# Reshaping the interface of a minibinder

The target was a tetratricopeptide repeat protein from Bacteroidota.

Target sequence: MHTNFLTIMNQDRIQQLLQFVQEEPGEPFNVYALGMEYLAENPAQAQHYFERLLTDHPQYLPTYYHAAQLYVDLGNRPKAAELYDFGLMLAKQQGDQKTFDELNRAYRNFKDDEEEL

Starting minibinder sequence: SWMEVLELLPEDAPLEAVRRVAARIRSFVRRRKEEGAKDLTDSDEMGIKAYAAEIEATRSAARAYRLLKRVILKFLAGL

All structures and effects came from comparing predicted interfaces, and none was measured.

## 1. Candidate p.Gly47Ala

The first mutation, p.Gly47Ala, added a methyl group in binder helix 3, where glycine had grazed the target's Tyr32 and Met36. The candidate ranked about level with the start, which remained the parent sequence. Alanine brushed the same residues and target His66, probably too lightly to matter.

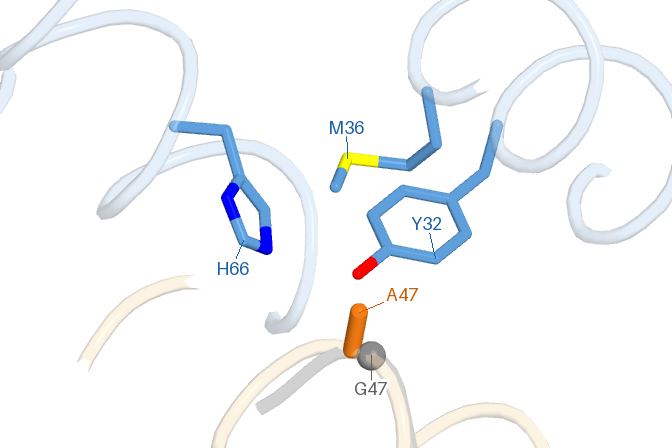
Binder mutation p.Gly47Ala beside target Tyr32, Met36 and His66, with the old residue gray, the new one orange and target residues blue. Dashes in these pictures mark polar contacts in a single prediction; the description keeps to bonds found in a majority of the models.

## 2. Candidate p.Tyr51Ala, p.Arg63Gln

Next, p.Tyr51Ala removed a helix 3 ring that lay against target Phe29, while p.Arg63Gln changed a helix 4 residue skimming target Glu24, Phe29 and Asn30. This pair ranked far lower than the parent sequence. No reliable complex emerged. Lost aromatic packing was a plausible cause, but the mutations could not be judged separately.

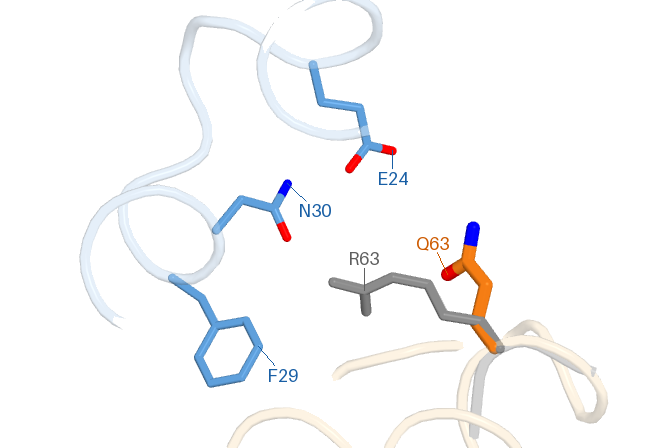
Mutation p.Arg63Gln, overlaid on the parent's pose, with target Glu24, Phe29 and Asn30.

## 3. Candidate p.Lys49Thr, p.Tyr51Val

Within helix 3, p.Lys49Thr replaced a lysine hydrogen-bonded to target Thr99, and p.Tyr51Val replaced the ring on target Phe29. Together they were expected to reduce affinity sharply. The binder's placement became uncertain. Both new residues were short and beta-branched, so they may have lacked reach and also suited the helix poorly.

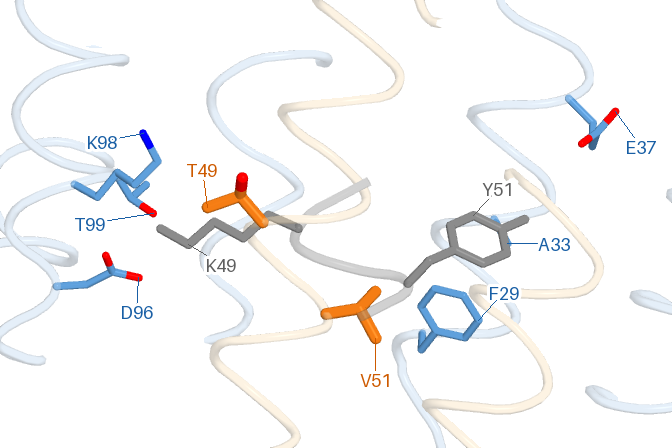
Mutations p.Lys49Thr and p.Tyr51Val with target residues including Phe29, Asp96 and Thr99.

## 4. Candidate p.Tyr51Met, p.Arg63Met

With p.Tyr51Met and p.Arg63Met, methionine stood in for both the tyrosine on target Phe29 and the arginine near target Glu24, Phe29 and Asn30. The result ranked far lower, without a trustworthy binding arrangement. Perhaps a flexible hydrophobic chain could not replace a flat ring, although losing the arginine's charge may also have mattered.

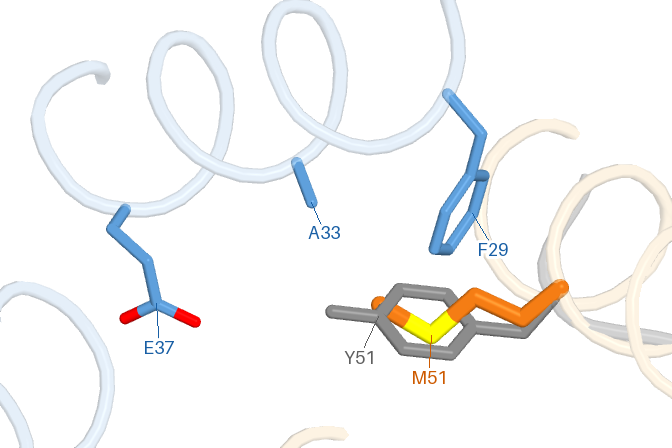
Mutation p.Tyr51Met, superimposed on the parent's pose, with target Phe29, Ala33 and Glu37.

## 5. Candidate p.Met46Gly, p.Leu67Ala

Here p.Met46Gly removed a helix 3 side chain resting on target Tyr65 and Glu102, and p.Leu67Ala shortened a helix 4 side chain touching target Phe29. Predicted affinity fell steeply, and the binder could not be placed with confidence. Stripping hydrophobic surface from both helices was a likely reason, and glycine may have loosened helix 3 as well.

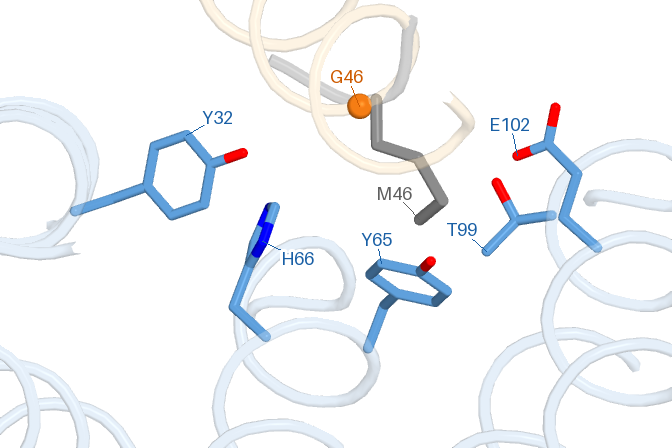
Mutation p.Met46Gly, overlaid on the parent's pose, with target residues including Tyr65, Thr99 and Glu102.

## 6. Candidate p.Ala50Tyr, p.Leu67Tyr

The mutations p.Ala50Tyr and p.Leu67Tyr introduced aromatic rings. Binder Ala50, in helix 3, had nestled against target Tyr32 and Pro62, and binder Leu67 against target Phe29. This candidate ranked far below the parent sequence. There was no dependable structure to inspect, but either tyrosine might have been too bulky for a closely fitted surface.

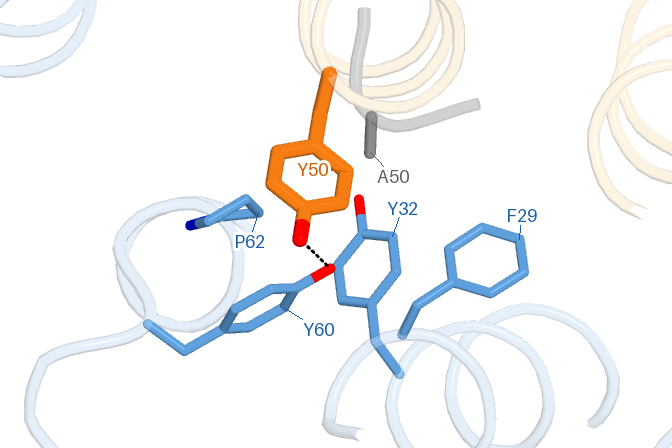
Mutation p.Ala50Tyr among target Phe29, Tyr32, Tyr60 and Pro62.

## 7. Candidate p.Arg70Asn

In helix 4, p.Arg70Asn replaced an arginine that hydrogen-bonded to target Gln16 and leaned on target Phe20. It ranked far higher and became the parent sequence.

Asn70 settled against target Arg13. Elsewhere, binder Ala50, Tyr51 and Arg63 gained packing with target Phe29, Ala33 and Phe20, respectively. A shorter, neutral residue probably let the helices seat more closely while removing positive charge near the target's arginine. Because this mutation came alone, the gain could be assigned to it.

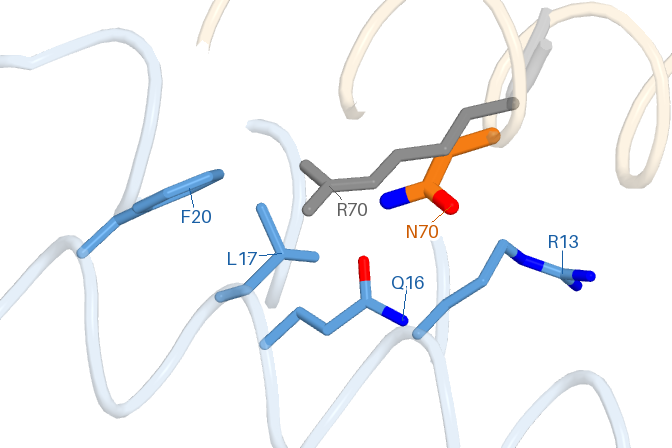
Mutation p.Arg70Asn with target Arg13, Gln16, Leu17 and Phe20.

## 8. Candidate p.Asp42Pro, p.Leu73Glu

Then p.Asp42Pro replaced a helix 3 aspartate salt-bridged to target Arg105, and p.Leu73Glu replaced a helix 4 leucine touching target Met9. The pair was expected to enhance affinity, and both mutations were carried forward.

Pro42 rested on target Tyr65, while Glu73 kept the Met9 contact and formed a salt bridge with target Arg13. Binder Lys33 also paired with target Glu102, though near the like-charged Arg105. The new charge pairs may have outweighed the lost one, and proline was perhaps tolerated because it lay near the start of its helix.

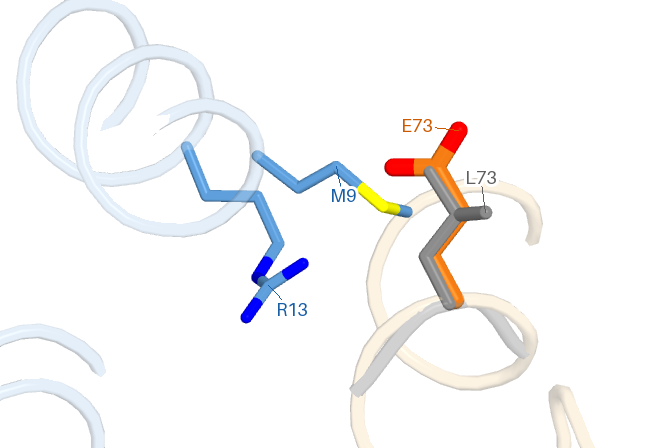
Mutation p.Leu73Glu beside target Met9 and Arg13.

## 9. Candidate p.Tyr51Val, p.Glu54Lys

Back in helix 3, p.Tyr51Val replaced the ring now touching target Phe29 and Ala33, and p.Glu54Lys reversed a charge that lay against target Phe29 and near the acidic Glu27. The candidate ranked far lower and yielded no credible complex. Lysine might have relieved repulsion, but any such benefit was apparently overwhelmed, plausibly by the loss of the tyrosine.

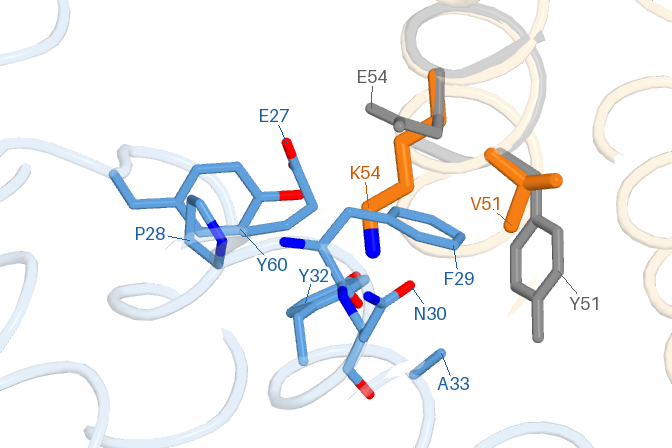
Mutations p.Glu54Lys and p.Tyr51Val, laid onto the parent's pose, with target residues including Glu27, Phe29 and Ala33.

## 10. Candidate p.Glu45Arg, p.Leu67Ile

The mutation p.Glu45Arg reversed a negative charge in helix 3 close to target Glu102, while p.Leu67Ile reshaped the side chain on target Phe29. This combination ranked higher and took over as the parent sequence.

Arg45 formed a salt bridge with Glu102, despite lying near target Arg105, and Ile67 preserved the packing on Phe29. Binder Tyr51 also reached target Tyr32, while binder Arg63 traded a hydrogen bond to target Asn30 for packing on Glu24. Turning repulsion into attraction seemed the simplest explanation, although neither mutation was tested alone.

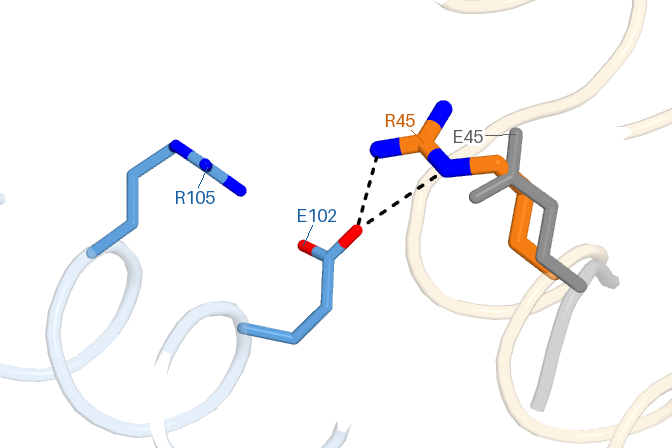
Mutation p.Glu45Arg beside target Glu102 and Arg105.

## 11. Candidate p.Glu73Gln, p.Lys74Leu

In helix 4, p.Glu73Gln and p.Lys74Leu neutralized adjacent charges. Glu73 had engaged target Met9 and Arg13. Lys74, also near Arg13, had packed against target Met36 and Glu37, hydrogen-bonding to the former's backbone and salt-bridging to the latter. The mutations were expected to reduce affinity greatly.

The binder adopted a different pose, with Leu74 on target Gln16, Leu17 and Phe20, and Gln73 only grazing Gln16 and Phe20. The charged pair had probably helped hold the helix in register.

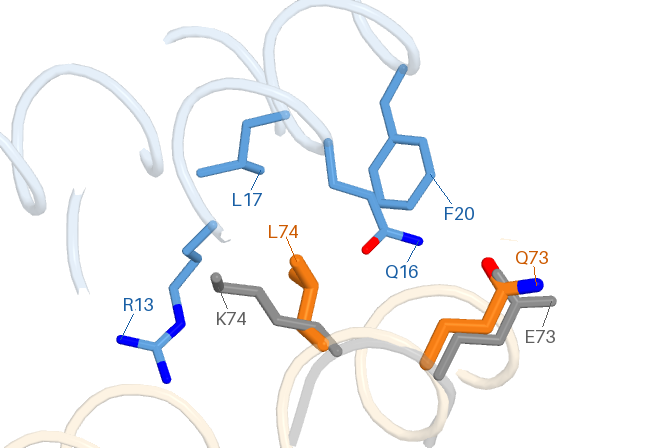
Mutations p.Lys74Leu and p.Glu73Gln, with the old binder laid onto the new pose, near target Arg13, Gln16, Leu17 and Phe20.

## 12. Candidate p.Arg45Leu, p.Arg66Trp

Next came p.Arg45Leu, at the arginine paired with target Glu102 near Arg105, and p.Arg66Trp, at a helix 4 arginine resting on target Phe20. The candidate ranked lower. Trp66 spread across target Gln16, Leu17 and Phe20, but Leu45 scarcely reached Glu102. Binder Arg63 also lost its salt bridge to target Glu24, and binder Asn70 its hydrogen bond to Gln16. The added packing apparently did not repay these polar losses.

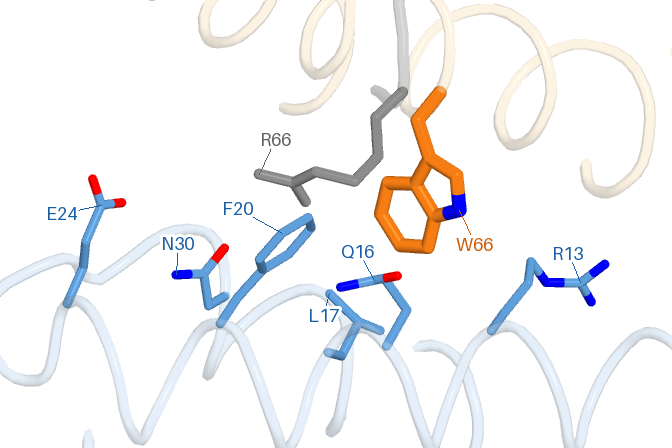
Mutation p.Arg66Trp with target residues including Gln16, Leu17, Phe20 and Glu24.

## 13. Candidate p.Ala50Leu, p.Glu73Gln

Here p.Ala50Leu enlarged the residue against target Tyr32 and Pro62, and p.Glu73Gln neutralized the partner of target Met9 and Arg13. A reduction in affinity was predicted. Leu50 retained packing only on Pro62, and Gln73 merely brushed Arg13. Target Glu102 paired with binder Lys49 instead of Lys33 and Arg45. Leucine may have nudged helix 3 aside, though the missing bridge to Arg13 was an equally reasonable explanation.

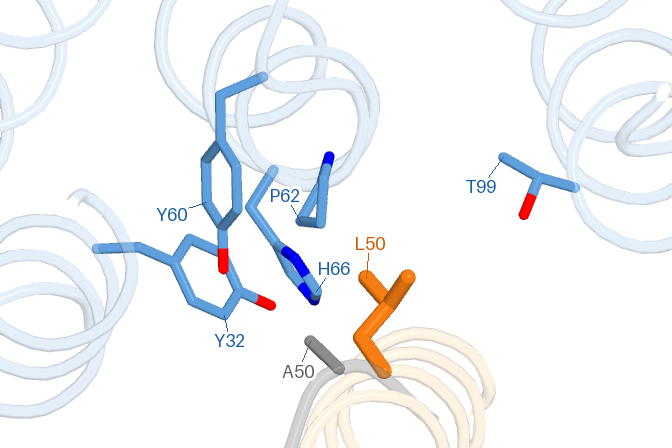
Mutation p.Ala50Leu with target residues including Tyr32, Pro62 and His66.

## 14. Candidate p.Tyr51Phe

On its own, p.Tyr51Phe removed just the hydroxyl from the ring lying against target Phe29, Tyr32 and Ala33. It ranked lower than the parent sequence.

Phenylalanine kept those neighbors, yet binder Lys74 lost its salt bridge to target Glu37, and binder Arg63 and Glu73 lost packing on target Glu24 and Met9, respectively. The hydroxyl therefore seemed to matter, although the ring's own contacts did not explain why.

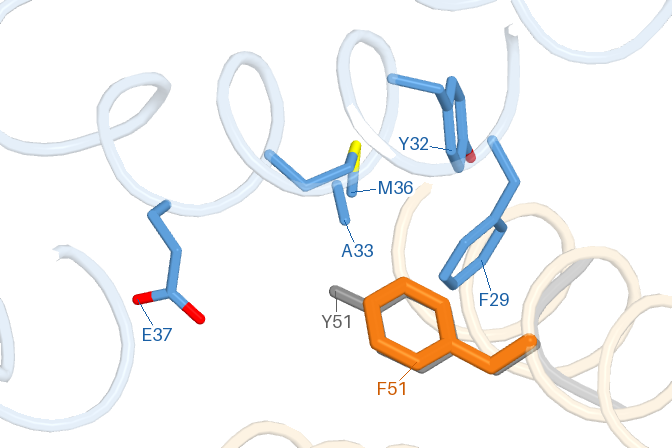
Mutation p.Tyr51Phe among target Phe29, Tyr32, Ala33, Met36 and Glu37.

## 15. Candidate p.Met46Ile, p.Glu54Phe

In helix 3, p.Met46Ile changed the residue spanning target Tyr65, Thr99 and Glu102, while p.Glu54Phe replaced the glutamate beside target Glu27 and Phe29. The pair ranked far lower, and its binding geometry was unresolved. Branched isoleucine may have lacked methionine's reach, or phenylalanine may have crowded Phe29.

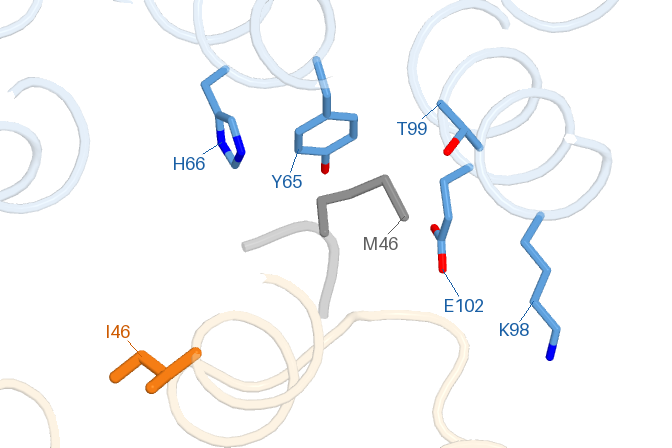
Mutation p.Met46Ile, superimposed on the parent's pose, with target residues including Tyr65, Thr99 and Glu102.

## 16. Candidate p.Arg63Ser, p.Glu73Asn

The mutations p.Arg63Ser and p.Glu73Asn put shorter, neutral residues into helix 4. Arg63 had formed a salt bridge with target Glu24, and Glu73 had bridged to target Arg13 while touching Met9. This candidate was expected to reduce affinity substantially. No convincing complex was predicted, perhaps because the helix had lost charge anchors at both ends of its contact surface.

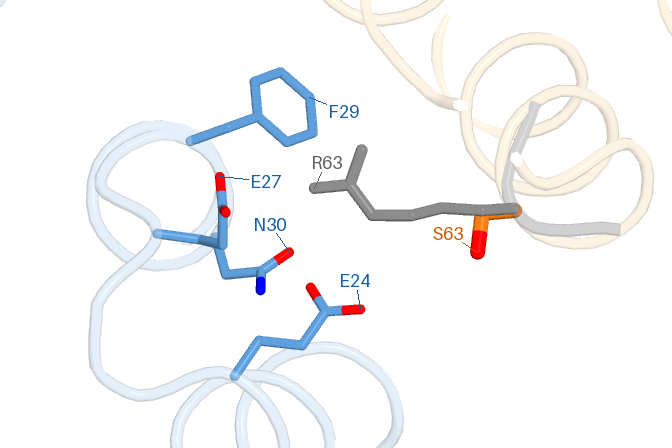
Mutation p.Arg63Ser, overlaid on the parent's pose, with target Glu24, Glu27, Phe29 and Asn30.

## 17. Candidate p.Asn70Arg, p.Glu73Gln

With p.Asn70Arg, arginine returned where asparagine had touched target Arg13 and hydrogen-bonded to Gln16. Alongside it, p.Glu73Gln changed the glutamate contacting target Met9 and Arg13. The result ranked far lower.

Arg70 kept the hydrogen bond and lay against target Arg13, Leu17 and Phe20, while Gln73 held Met9 without the salt bridge. Contact remained ample, so the likely problem was electrostatic: target Arg13 had acquired a positive neighbor and lost its negative partner.

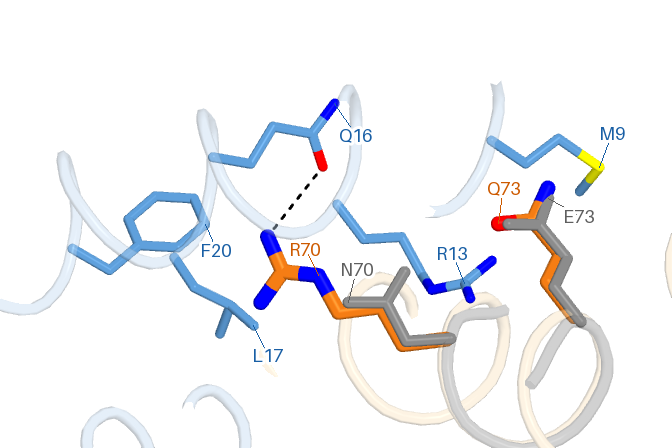
Mutations p.Asn70Arg and p.Glu73Gln with target Met9, Arg13, Gln16, Leu17 and Phe20.

## 18. Candidate p.Lys49Arg, p.Lys74Leu

The mutation p.Lys49Arg altered the residue now salt-bridged to target Asp96, and p.Lys74Leu replaced the lysine bonded to target Met36 and Glu37 near Arg13. The ranking was essentially unchanged, and the parent sequence stayed.

Arg49 kept its bridge, adding packing on target Lys98 and a hydrogen bond to Thr99. Leu74 still rested on Met36 and Glu37, without lysine's polar bonds or its repulsion from Arg13. Gains and losses may have cancelled. Since leucine was tolerated here, the changed pose of candidate 11 probably did not stem from p.Lys74Leu alone.

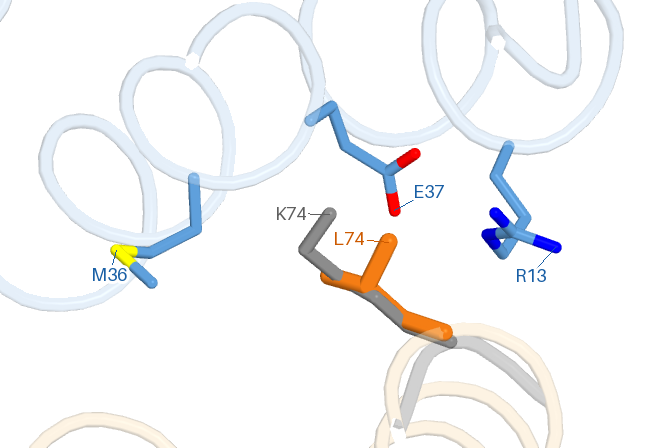
Mutation p.Lys74Leu beside target Arg13, Met36 and Glu37.

## The final design and what this target favored

The best design was candidate 10, which ranked far higher than the start. It carried p.Asp42Pro, p.Glu45Arg, p.Leu67Ile, p.Arg70Asn and p.Leu73Glu.

Final sequence: SWMEVLELLPEDAPLEAVRRVAARIRSFVRRRKEEGAKDLTPSDRMGIKAYAAEIEATRSAARAYRILKNVIEKFLAGL

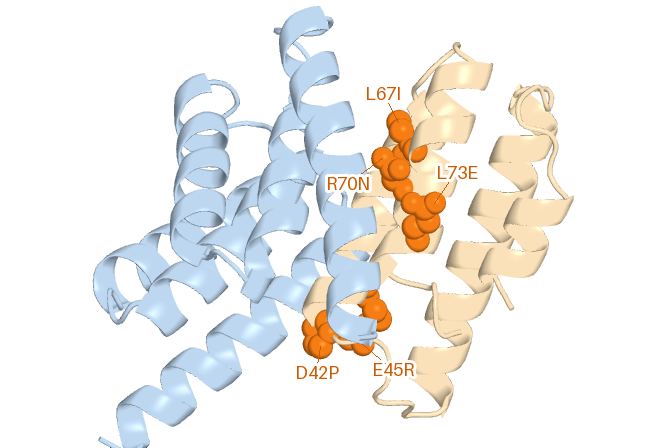
The whole final complex, with the target pale blue, the binder pale orange and side chains that differ from the start as orange spheres.

So what did this target want? The predictions favored a closely fitted core on binder helices 3 and 4. Tyr51 lay against target Phe29, Tyr32 and Ala33, and even phenylalanine ranked lower there. Around it, the higher-ranking designs kept a small alanine at 50 against target Tyr32 and Pro62, a flexible methionine at 46 against target Tyr65, and leucine or isoleucine at 67 against target Phe29, though the evidence for these came from paired mutations.

Beyond that core, the predictions favored matched charges. The clearest preference was for short, neutral asparagine over arginine at binder position 70, beside target Arg13. Paired mutations also supported glutamate at 73 facing that same arginine, arginine at 45 facing target Glu102, and arginine at 63 facing target Glu24. The binder appeared to tolerate proline at 42, alanine at 47, and arginine at 49 together with leucine at 74.

The changes to avoid, by these predictions, were replacing binder Tyr51, markedly shrinking or enlarging the core residues, putting arginine at 70, and giving up the charge pairs with target Arg13, Glu24 and Glu102.